Antibody mutations against a DUF4352 domain-containing protein

The target is a DUF4352 domain-containing protein from Hyphomicrobiales: MTAEGLAADATETAIPPPYAFSDELGGFSIVTIHGLGTRDDPVHIVQRFGTAGPATLVIRATRPINPFGRPTDYSTGTIYMVLDITNDSGVPWIGFELELQEKYEEPSIFGDGLSFDQRRFDRETASSDAFADTHYDFEPYDRLLFENGFVDPRKRAEFRFLITDLTPAQTFYVRLDPRIPAS

The starting antibody Fv, numbered sequentially along each chain: VH: EVQLVESGAEVKKPGSSVKVSCMASGGSFNDQAFSWVRQAPGQGLEWMGGIDLSYDTINYAQKFQGRVTITADASTSTVYMELSSLRSEDTAVYYCARVTSWYSPNGQSFYFAVWGQGTTVTVSS VL: QSALTQPASLSGSPGQSITISCSGSSSDVGDVYFISWYQQHPGKAPKLIIYDVSFRASGVSDRLSGSKSGTTASLTISGLQAEDEADYYCSSGGGNGRAVFGGGTKLTVL

All structures and outcomes described here are model predictions, and none comes from an experiment.

1. Q: What does heavy-chain Trp102Ala do together with light-chain Phe55His? A: The pair is predicted to diminish binding greatly, so the starting design remains the parent sequence. In CDR-H3, Trp102 lies across target Ala20, Phe21, Ser22, Val58, Ile59 and Arg60, while Phe55 in CDR-L2 meets target Arg60 and Gln170. The mutant cannot be placed reliably on the target. Losing the broad indole ring is a likely cause, although the histidine may contribute.

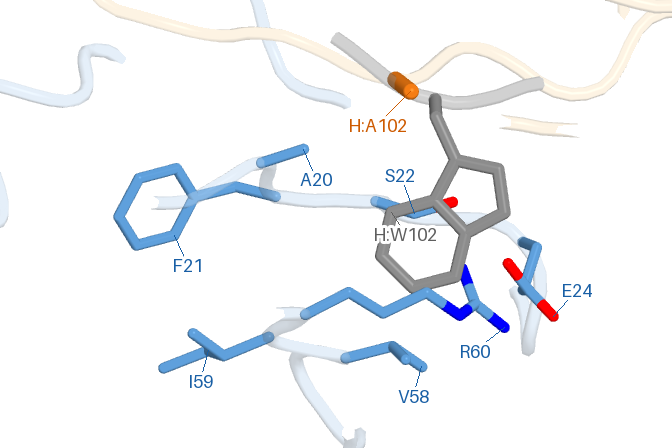
Heavy-chain Trp102Ala near target Phe21, Val58 and Arg60, with the old side chain gray, the new one orange and target residues blue. In every panel, a dashed line is a polar contact in that particular model; the text follows the consensus of the predictions, so the two can differ.

2. Q: How does heavy-chain Ser54Tyr/Ser101Leu fare? A: Predicted binding diminishes sharply, and the parent sequence stays. Ser54 in CDR-H2 hydrogen-bonds to target Ser29, and the backbone of Ser101 in CDR-H3 bonds to target Ser22. No dependable complex emerges for the mutant, perhaps because one or both sites lack room for a bulky side chain.

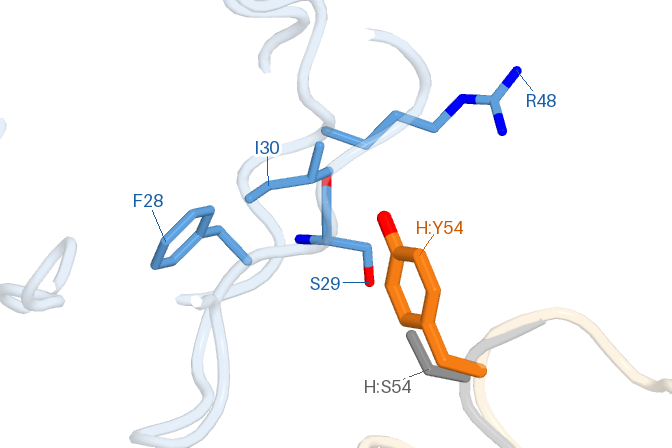
Heavy-chain Ser54Tyr, overlaid on the parent pose, near target Ser29 and Arg48.

3. Q: What about smaller side chains in CDR-H3, with heavy-chain Thr100Ser/Ser101Gly? A: These are predicted to diminish binding severely and are dropped. In the parent, Thr100 grazes target Glu24 and Ser101 makes its backbone bond to target Ser22; the mutant's placement is uncertain. Glycine could still form that bond, so added loop flexibility is one possible explanation.

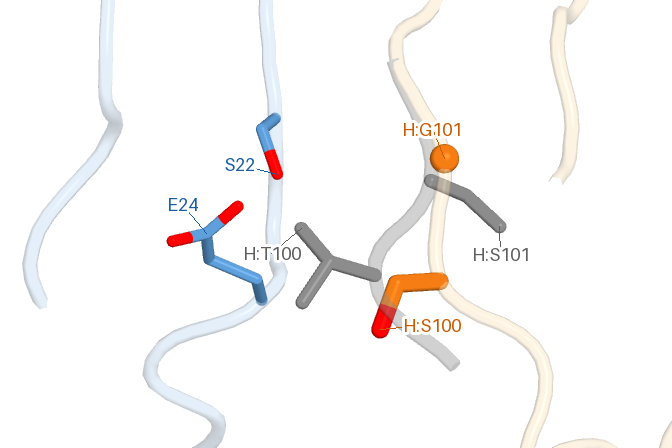
Heavy-chain Thr100Ser/Ser101Gly beside target Ser22 and Glu24.

4. Q: What follows from heavy-chain Tyr55Phe with light-chain Gly97Leu? A: This mutant is predicted to boost binding and becomes the parent sequence. Tyr55 in CDR-H2 hydrogen-bonds to target Asp23 and the backbone of target Ile30. Phenylalanine, lacking the hydroxyl, rests against target Val31 and Arg48 in a shifted pose. The heavy-chain Ser54 backbone gains a hydrogen bond to target Arg48, and heavy-chain Ser104 moves from target Ala20 to Pro17. Nonpolar packing may suit this patch better. Position 97 in CDR-L3 has no lasting contact either way, but could act indirectly.

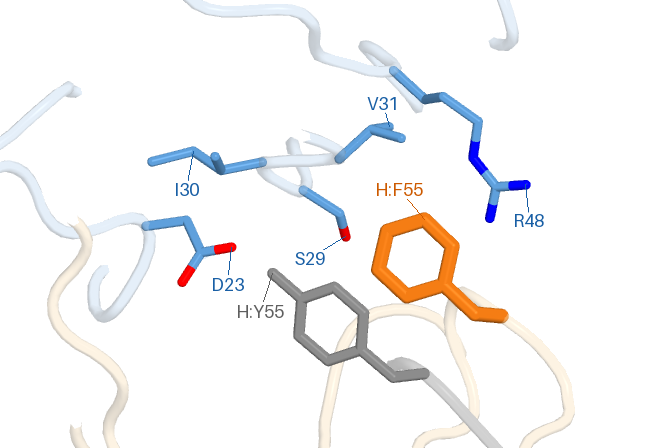
Heavy-chain Tyr55Phe among target Asp23, Ile30, Val31 and Arg48.

5. Q: What happens with heavy-chain Ser104Thr and light-chain Val53Asn? A: Binding is predicted to diminish, and neither mutation is kept. Threonine in CDR-H3 retains serine's contact with target Pro17 and adds target Ala20, while position 53 in CDR-L2 engages nothing consistently before or after. These contacts do not explain the loss.

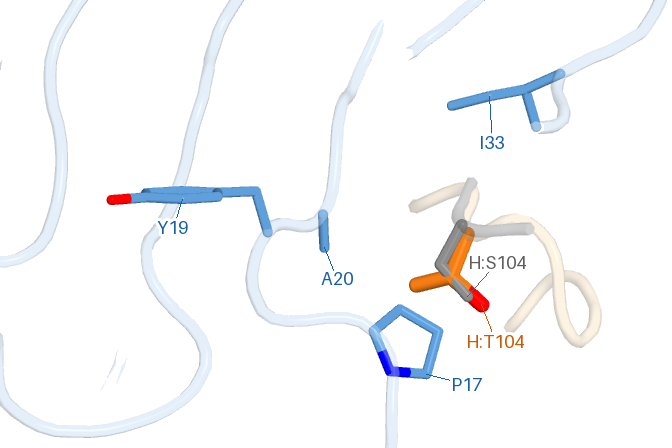
Heavy-chain Ser104Thr near target Pro17, Tyr19 and Ala20.

6. Q: What is the effect of light-chain Tyr33Asn/Phe34Ser? A: It is predicted to boost binding, and both mutations carry forward. Two aromatic residues in CDR-L1 become smaller and polar. Neither position holds a stable contact with the target in either form, so the contacts leave this gain unexplained.

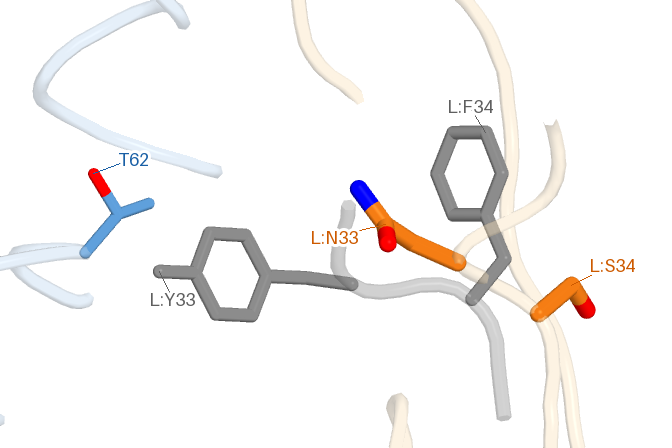
Light-chain Tyr33Asn/Phe34Ser with target Thr62.

7. Q: How does heavy-chain Phe55Asn/Tyr111Phe compare with the parent sequence? A: Modelled binding diminishes, so the mutant is set aside. Asn55 gives up the ring's packing against target Val31, and position 111 in CDR-H3 loses a faint touch on target Glu24. Heavy-chain Pro105 gains target Ile33, but heavy-chain Ser54 loses its bond to target Ser29 and heavy-chain Ser104 leaves target Pro17. A small polar residue probably serves the valine patch poorly, though the two mutations are not separated.

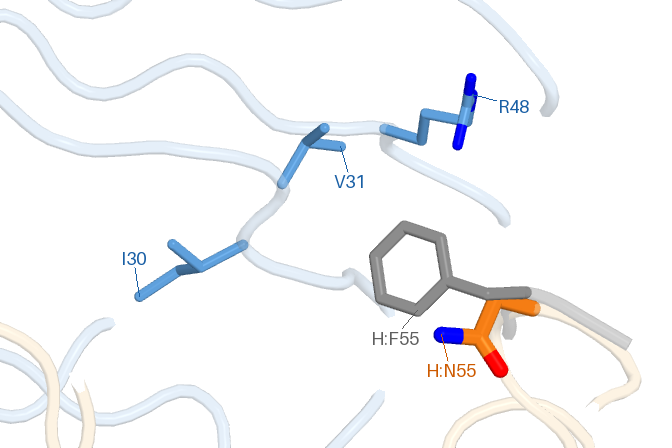
Heavy-chain Phe55Asn beside target Ile30, Val31 and Arg48.

8. Q: And heavy-chain Phe55Trp/Asn106Thr? A: This pair is predicted to diminish binding greatly and is discarded. Tryptophan extends the packing from target Val31 to Ser29 and Arg48, and Thr106 in CDR-H3 keeps asparagine's contact with target Pro17. Light-chain Phe55 gains target Thr62, while heavy-chain Asp31 loses a hydrogen bond to the target Phe28 backbone. The contacts hardly account for so large a loss; the bigger ring may disturb the surrounding fit.

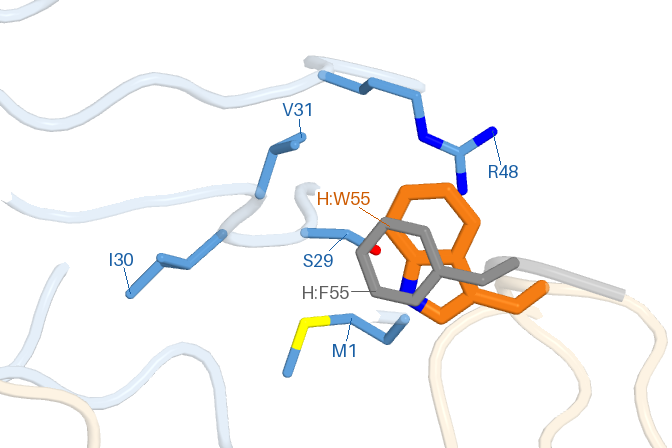
Heavy-chain Phe55Trp near target Ser29, Val31 and Arg48.

9. Q: What comes of heavy-chain Ser104Leu with light-chain Phe55Met? A: The prediction is diminished binding, leaving the parent sequence unchanged. Leu104 adds target Ala20 to the existing Pro17 contact, as threonine does. Met55 keeps target Arg60 but loses Gln170. Both larger residues at heavy-chain 104 accompany a loss, suggesting that serine fits best, although neither is tested alone.

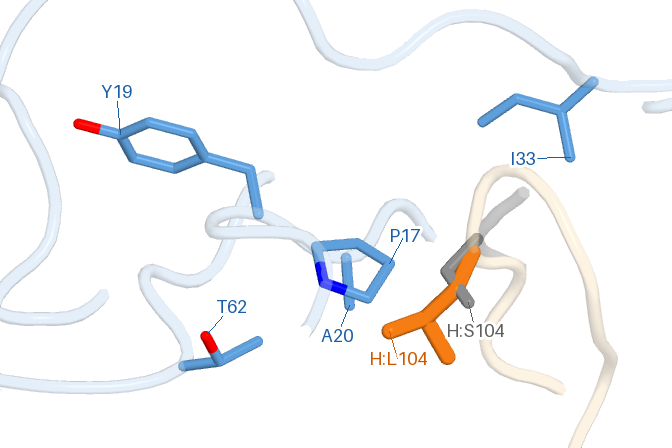
Heavy-chain Ser104Leu beside target Pro17, Ala20 and Ile33.

10. Q: What does heavy-chain Thr100Ile/Phe110Leu do? A: It is predicted to diminish binding steeply and is not kept. In the parent, Thr100 leans on target Glu24, while Phe110, also in CDR-H3, has no persistent target contact. The mutant finds no trustworthy binding arrangement. Isoleucine may be a poor neighbour for a carboxylate, or the phenylalanine may support the loop from within.

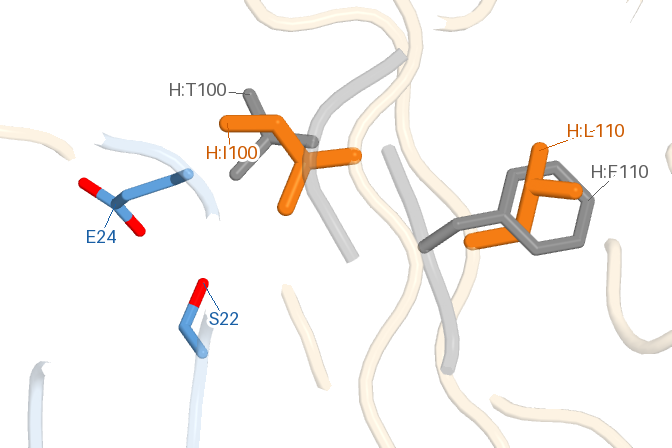
Heavy-chain Thr100Ile/Phe110Leu, overlaid on the parent pose, near target Ser22 and Glu24.

11. Q: How does heavy-chain Ser54Thr/Phe55Glu turn out? A: Computed binding is greatly diminished, and the parent sequence stands. Thr54 only brushes target Ser29, giving up serine's hydrogen bonds to that residue and target Arg48, and Glu55 loses target Val31. Light-chain Tyr51 gains packing against target Arg60, while heavy-chain Pro105 leaves target Gly35. CDR-H2 seems to lose its polar and nonpolar anchors together.

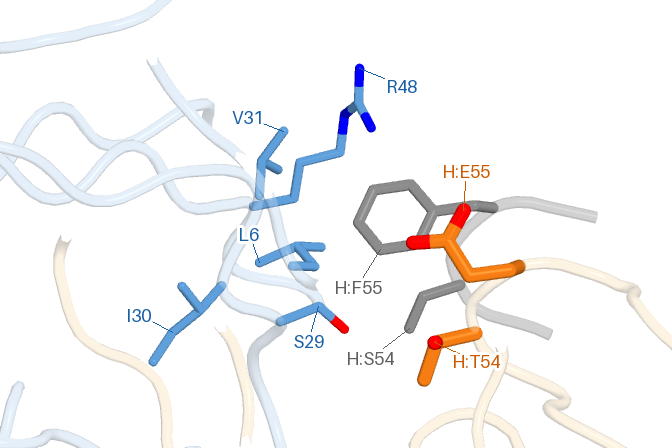
Heavy-chain Ser54Thr/Phe55Glu among target Ser29, Val31 and Arg48.

12. Q: What about heavy-chain Tyr103Leu with light-chain Phe55Tyr? A: Together they are predicted to diminish binding severely, and both are dropped. Tyr103 in CDR-H3 pairs backbone to backbone with target Phe21 and rests against target Ile30; light-chain Phe55 touches target Arg60 and Gln170. The mutant's position is unresolved. The ring at 103 may help hold the backbone pairing in place, though the added light-chain hydroxyl could also matter.

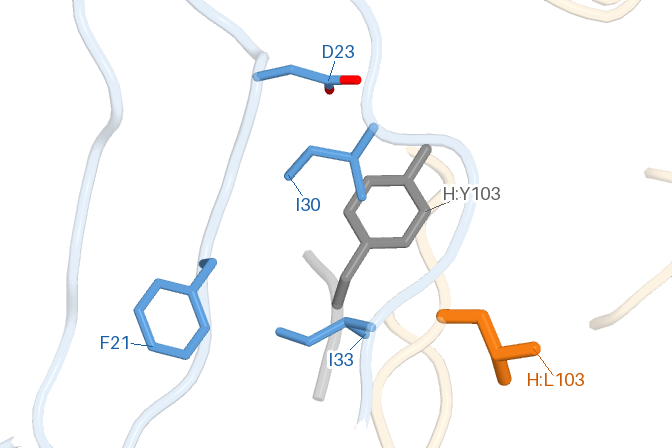
Heavy-chain Tyr103Leu, overlaid on the parent pose, near target Phe21 and Ile30.

13. Q: What happens when heavy-chain Tyr103Glu/Tyr111Lys puts charges into CDR-H3? A: Predicted binding diminishes sharply, so nothing carries forward. The mutations replace the tyrosine that meets target Phe21 and Ile30 and the one that skims target Glu24, and no reliable complex results. A carboxylate beside the nonpolar target Ile30 is plausibly costly, since it would shed water without gaining a partner.

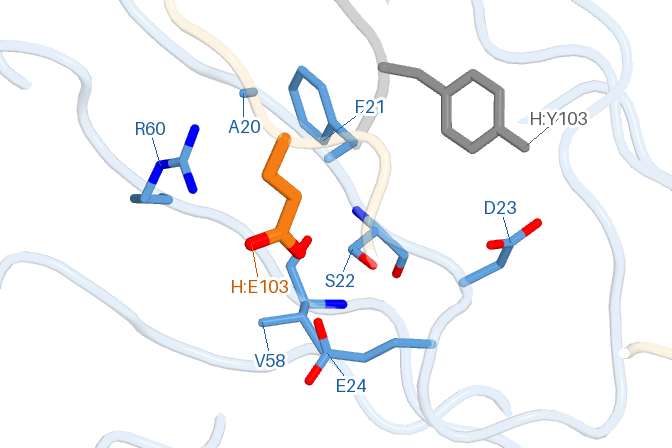
Heavy-chain Tyr103Glu near target Phe21, Asp23 and Glu24.

14. Q: What results from heavy-chain Asp31Phe with light-chain Tyr51Glu? A: The pair is predicted to boost binding and joins the parent sequence. In CDR-H1, Asp31 touches target Gly27 and Phe28 and hydrogen-bonds to their backbone; phenylalanine instead lies against target Phe28 and Gly50. At light-chain framework position 51, a glancing contact with target Arg60 becomes a salt bridge. The nonpolar packing, the charge pairing or both could explain the gain.

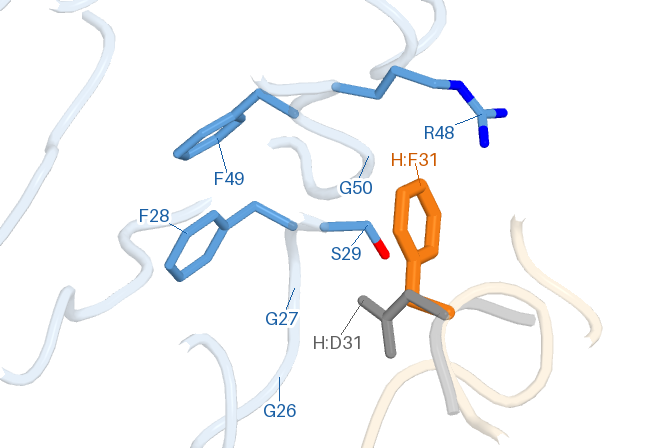
Heavy-chain Asp31Phe among target Gly27, Phe28 and Gly50.

15. Q: How does heavy-chain Ser28Leu/Tyr111Arg fare? A: A boost in binding is predicted, and this mutant becomes the parent sequence. Where Ser28 in CDR-H1 just reaches target Gly27, leucine settles against target Gly27 and Gly50. Arg111 trades a slight contact with target Glu24 for a place near the like-charged target Arg60, and light-chain Glu51 now sits near the like-charged target Glu24. The leucine's packing may outweigh these repulsions, but its share is not isolated.

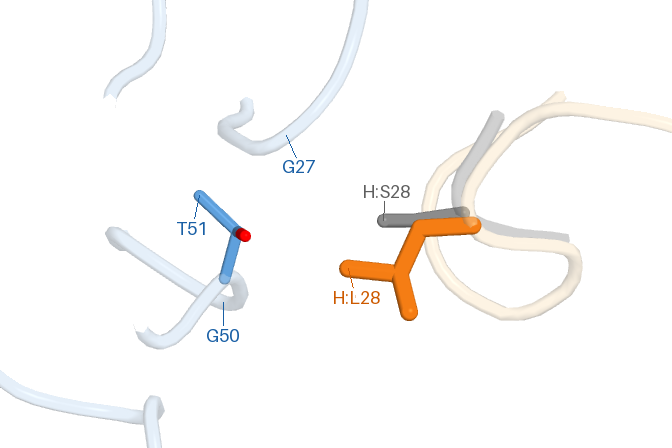
Heavy-chain Ser28Leu beside target Gly27, Gly50 and Thr51.

16. Q: What is the effect of heavy-chain Thr100Asp/Tyr103Arg? A: It is predicted to diminish binding greatly, and the parent sequence is retained. The parent's Thr100 contacts target Glu24 and its Tyr103 contacts target Phe21 and Ile30, whereas the mutant has no convincing placement. Aspartate may repel the glutamate, and arginine may be a poor substitute for a ring against isoleucine.

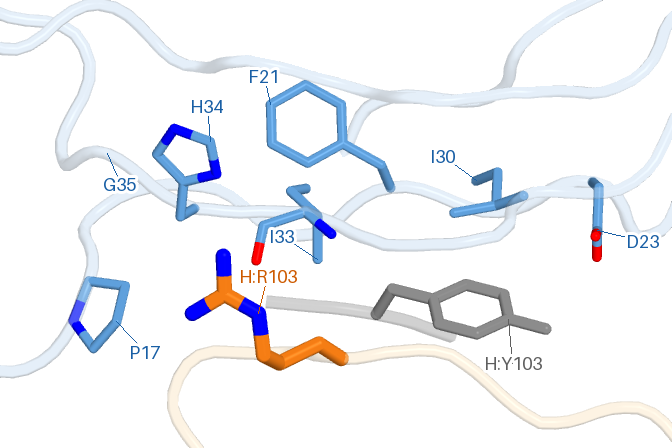
Heavy-chain Tyr103Arg, overlaid on the parent pose, near target Phe21, Asp23 and Ile30.

The best design combines heavy-chain Ser28Leu/Asp31Phe/Tyr55Phe/Tyr111Arg with light-chain Tyr33Asn/Phe34Ser/Tyr51Glu/Gly97Leu. Together these mutations are predicted to boost binding greatly over the start, with a confidently modelled interface.

Its sequence: VH: EVQLVESGAEVKKPGSSVKVSCMASGGLFNFQAFSWVRQAPGQGLEWMGGIDLSFDTINYAQKFQGRVTITADASTSTVYMELSSLRSEDTAVYYCARVTSWYSPNGQSFRFAVWGQGTTVTVSS VL: QSALTQPASLSGSPGQSITISCSGSSSDVGDVNSISWYQQHPGKAPKLIIEDVSFRASGVSDRLSGSKSGTTASLTISGLQAEDEADYYCSSGGGNLRAVFGGGTKLTVL

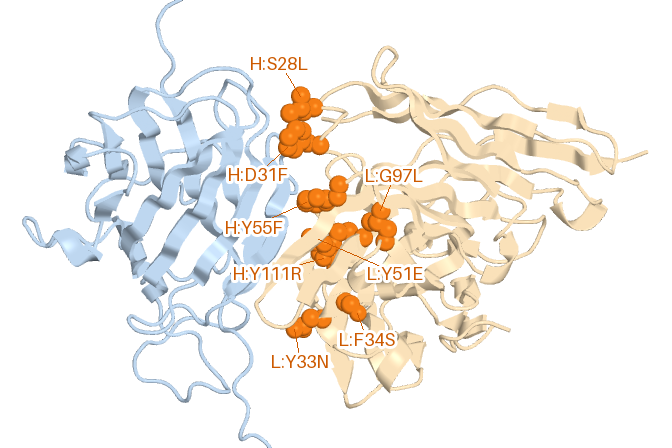
The whole final complex, with the target pale blue, the binder pale orange and side chains that differ from the start as orange spheres.

Against this target, the predictions favor keeping the core of CDR-H3. Heavy-chain Trp102 spreads a large ring over target strand residues 20–22 and 58–60, and heavy-chain Tyr103 covers target Ile30 while pairing with the target Phe21 backbone. Around them, small neutral polar residues are favored at heavy-chain 100, 101 and 104, with heavy-chain Pro105 and Asn106 against target Pro17.

They also favor heavy-chain Ser54 for hydrogen bonds to target Ser29 and Arg48, heavy-chain Phe55 against target Val31, and hydrophobic residues at heavy-chain 28 and 31 near target Gly27, Phe28 and Gly50. Target Arg60 is met by the acidic light-chain Glu51 and Asp52 and the ring of light-chain Phe55.

The predictions disfavor removing the rings at heavy-chain 102 or 103, placing charge at 100 or 103, enlarging the serines at 54, 101 or 104, and putting asparagine, glutamate or tryptophan at 55 of that chain. Because every mutant carries two mutations, each of these single-position preferences remains an inference.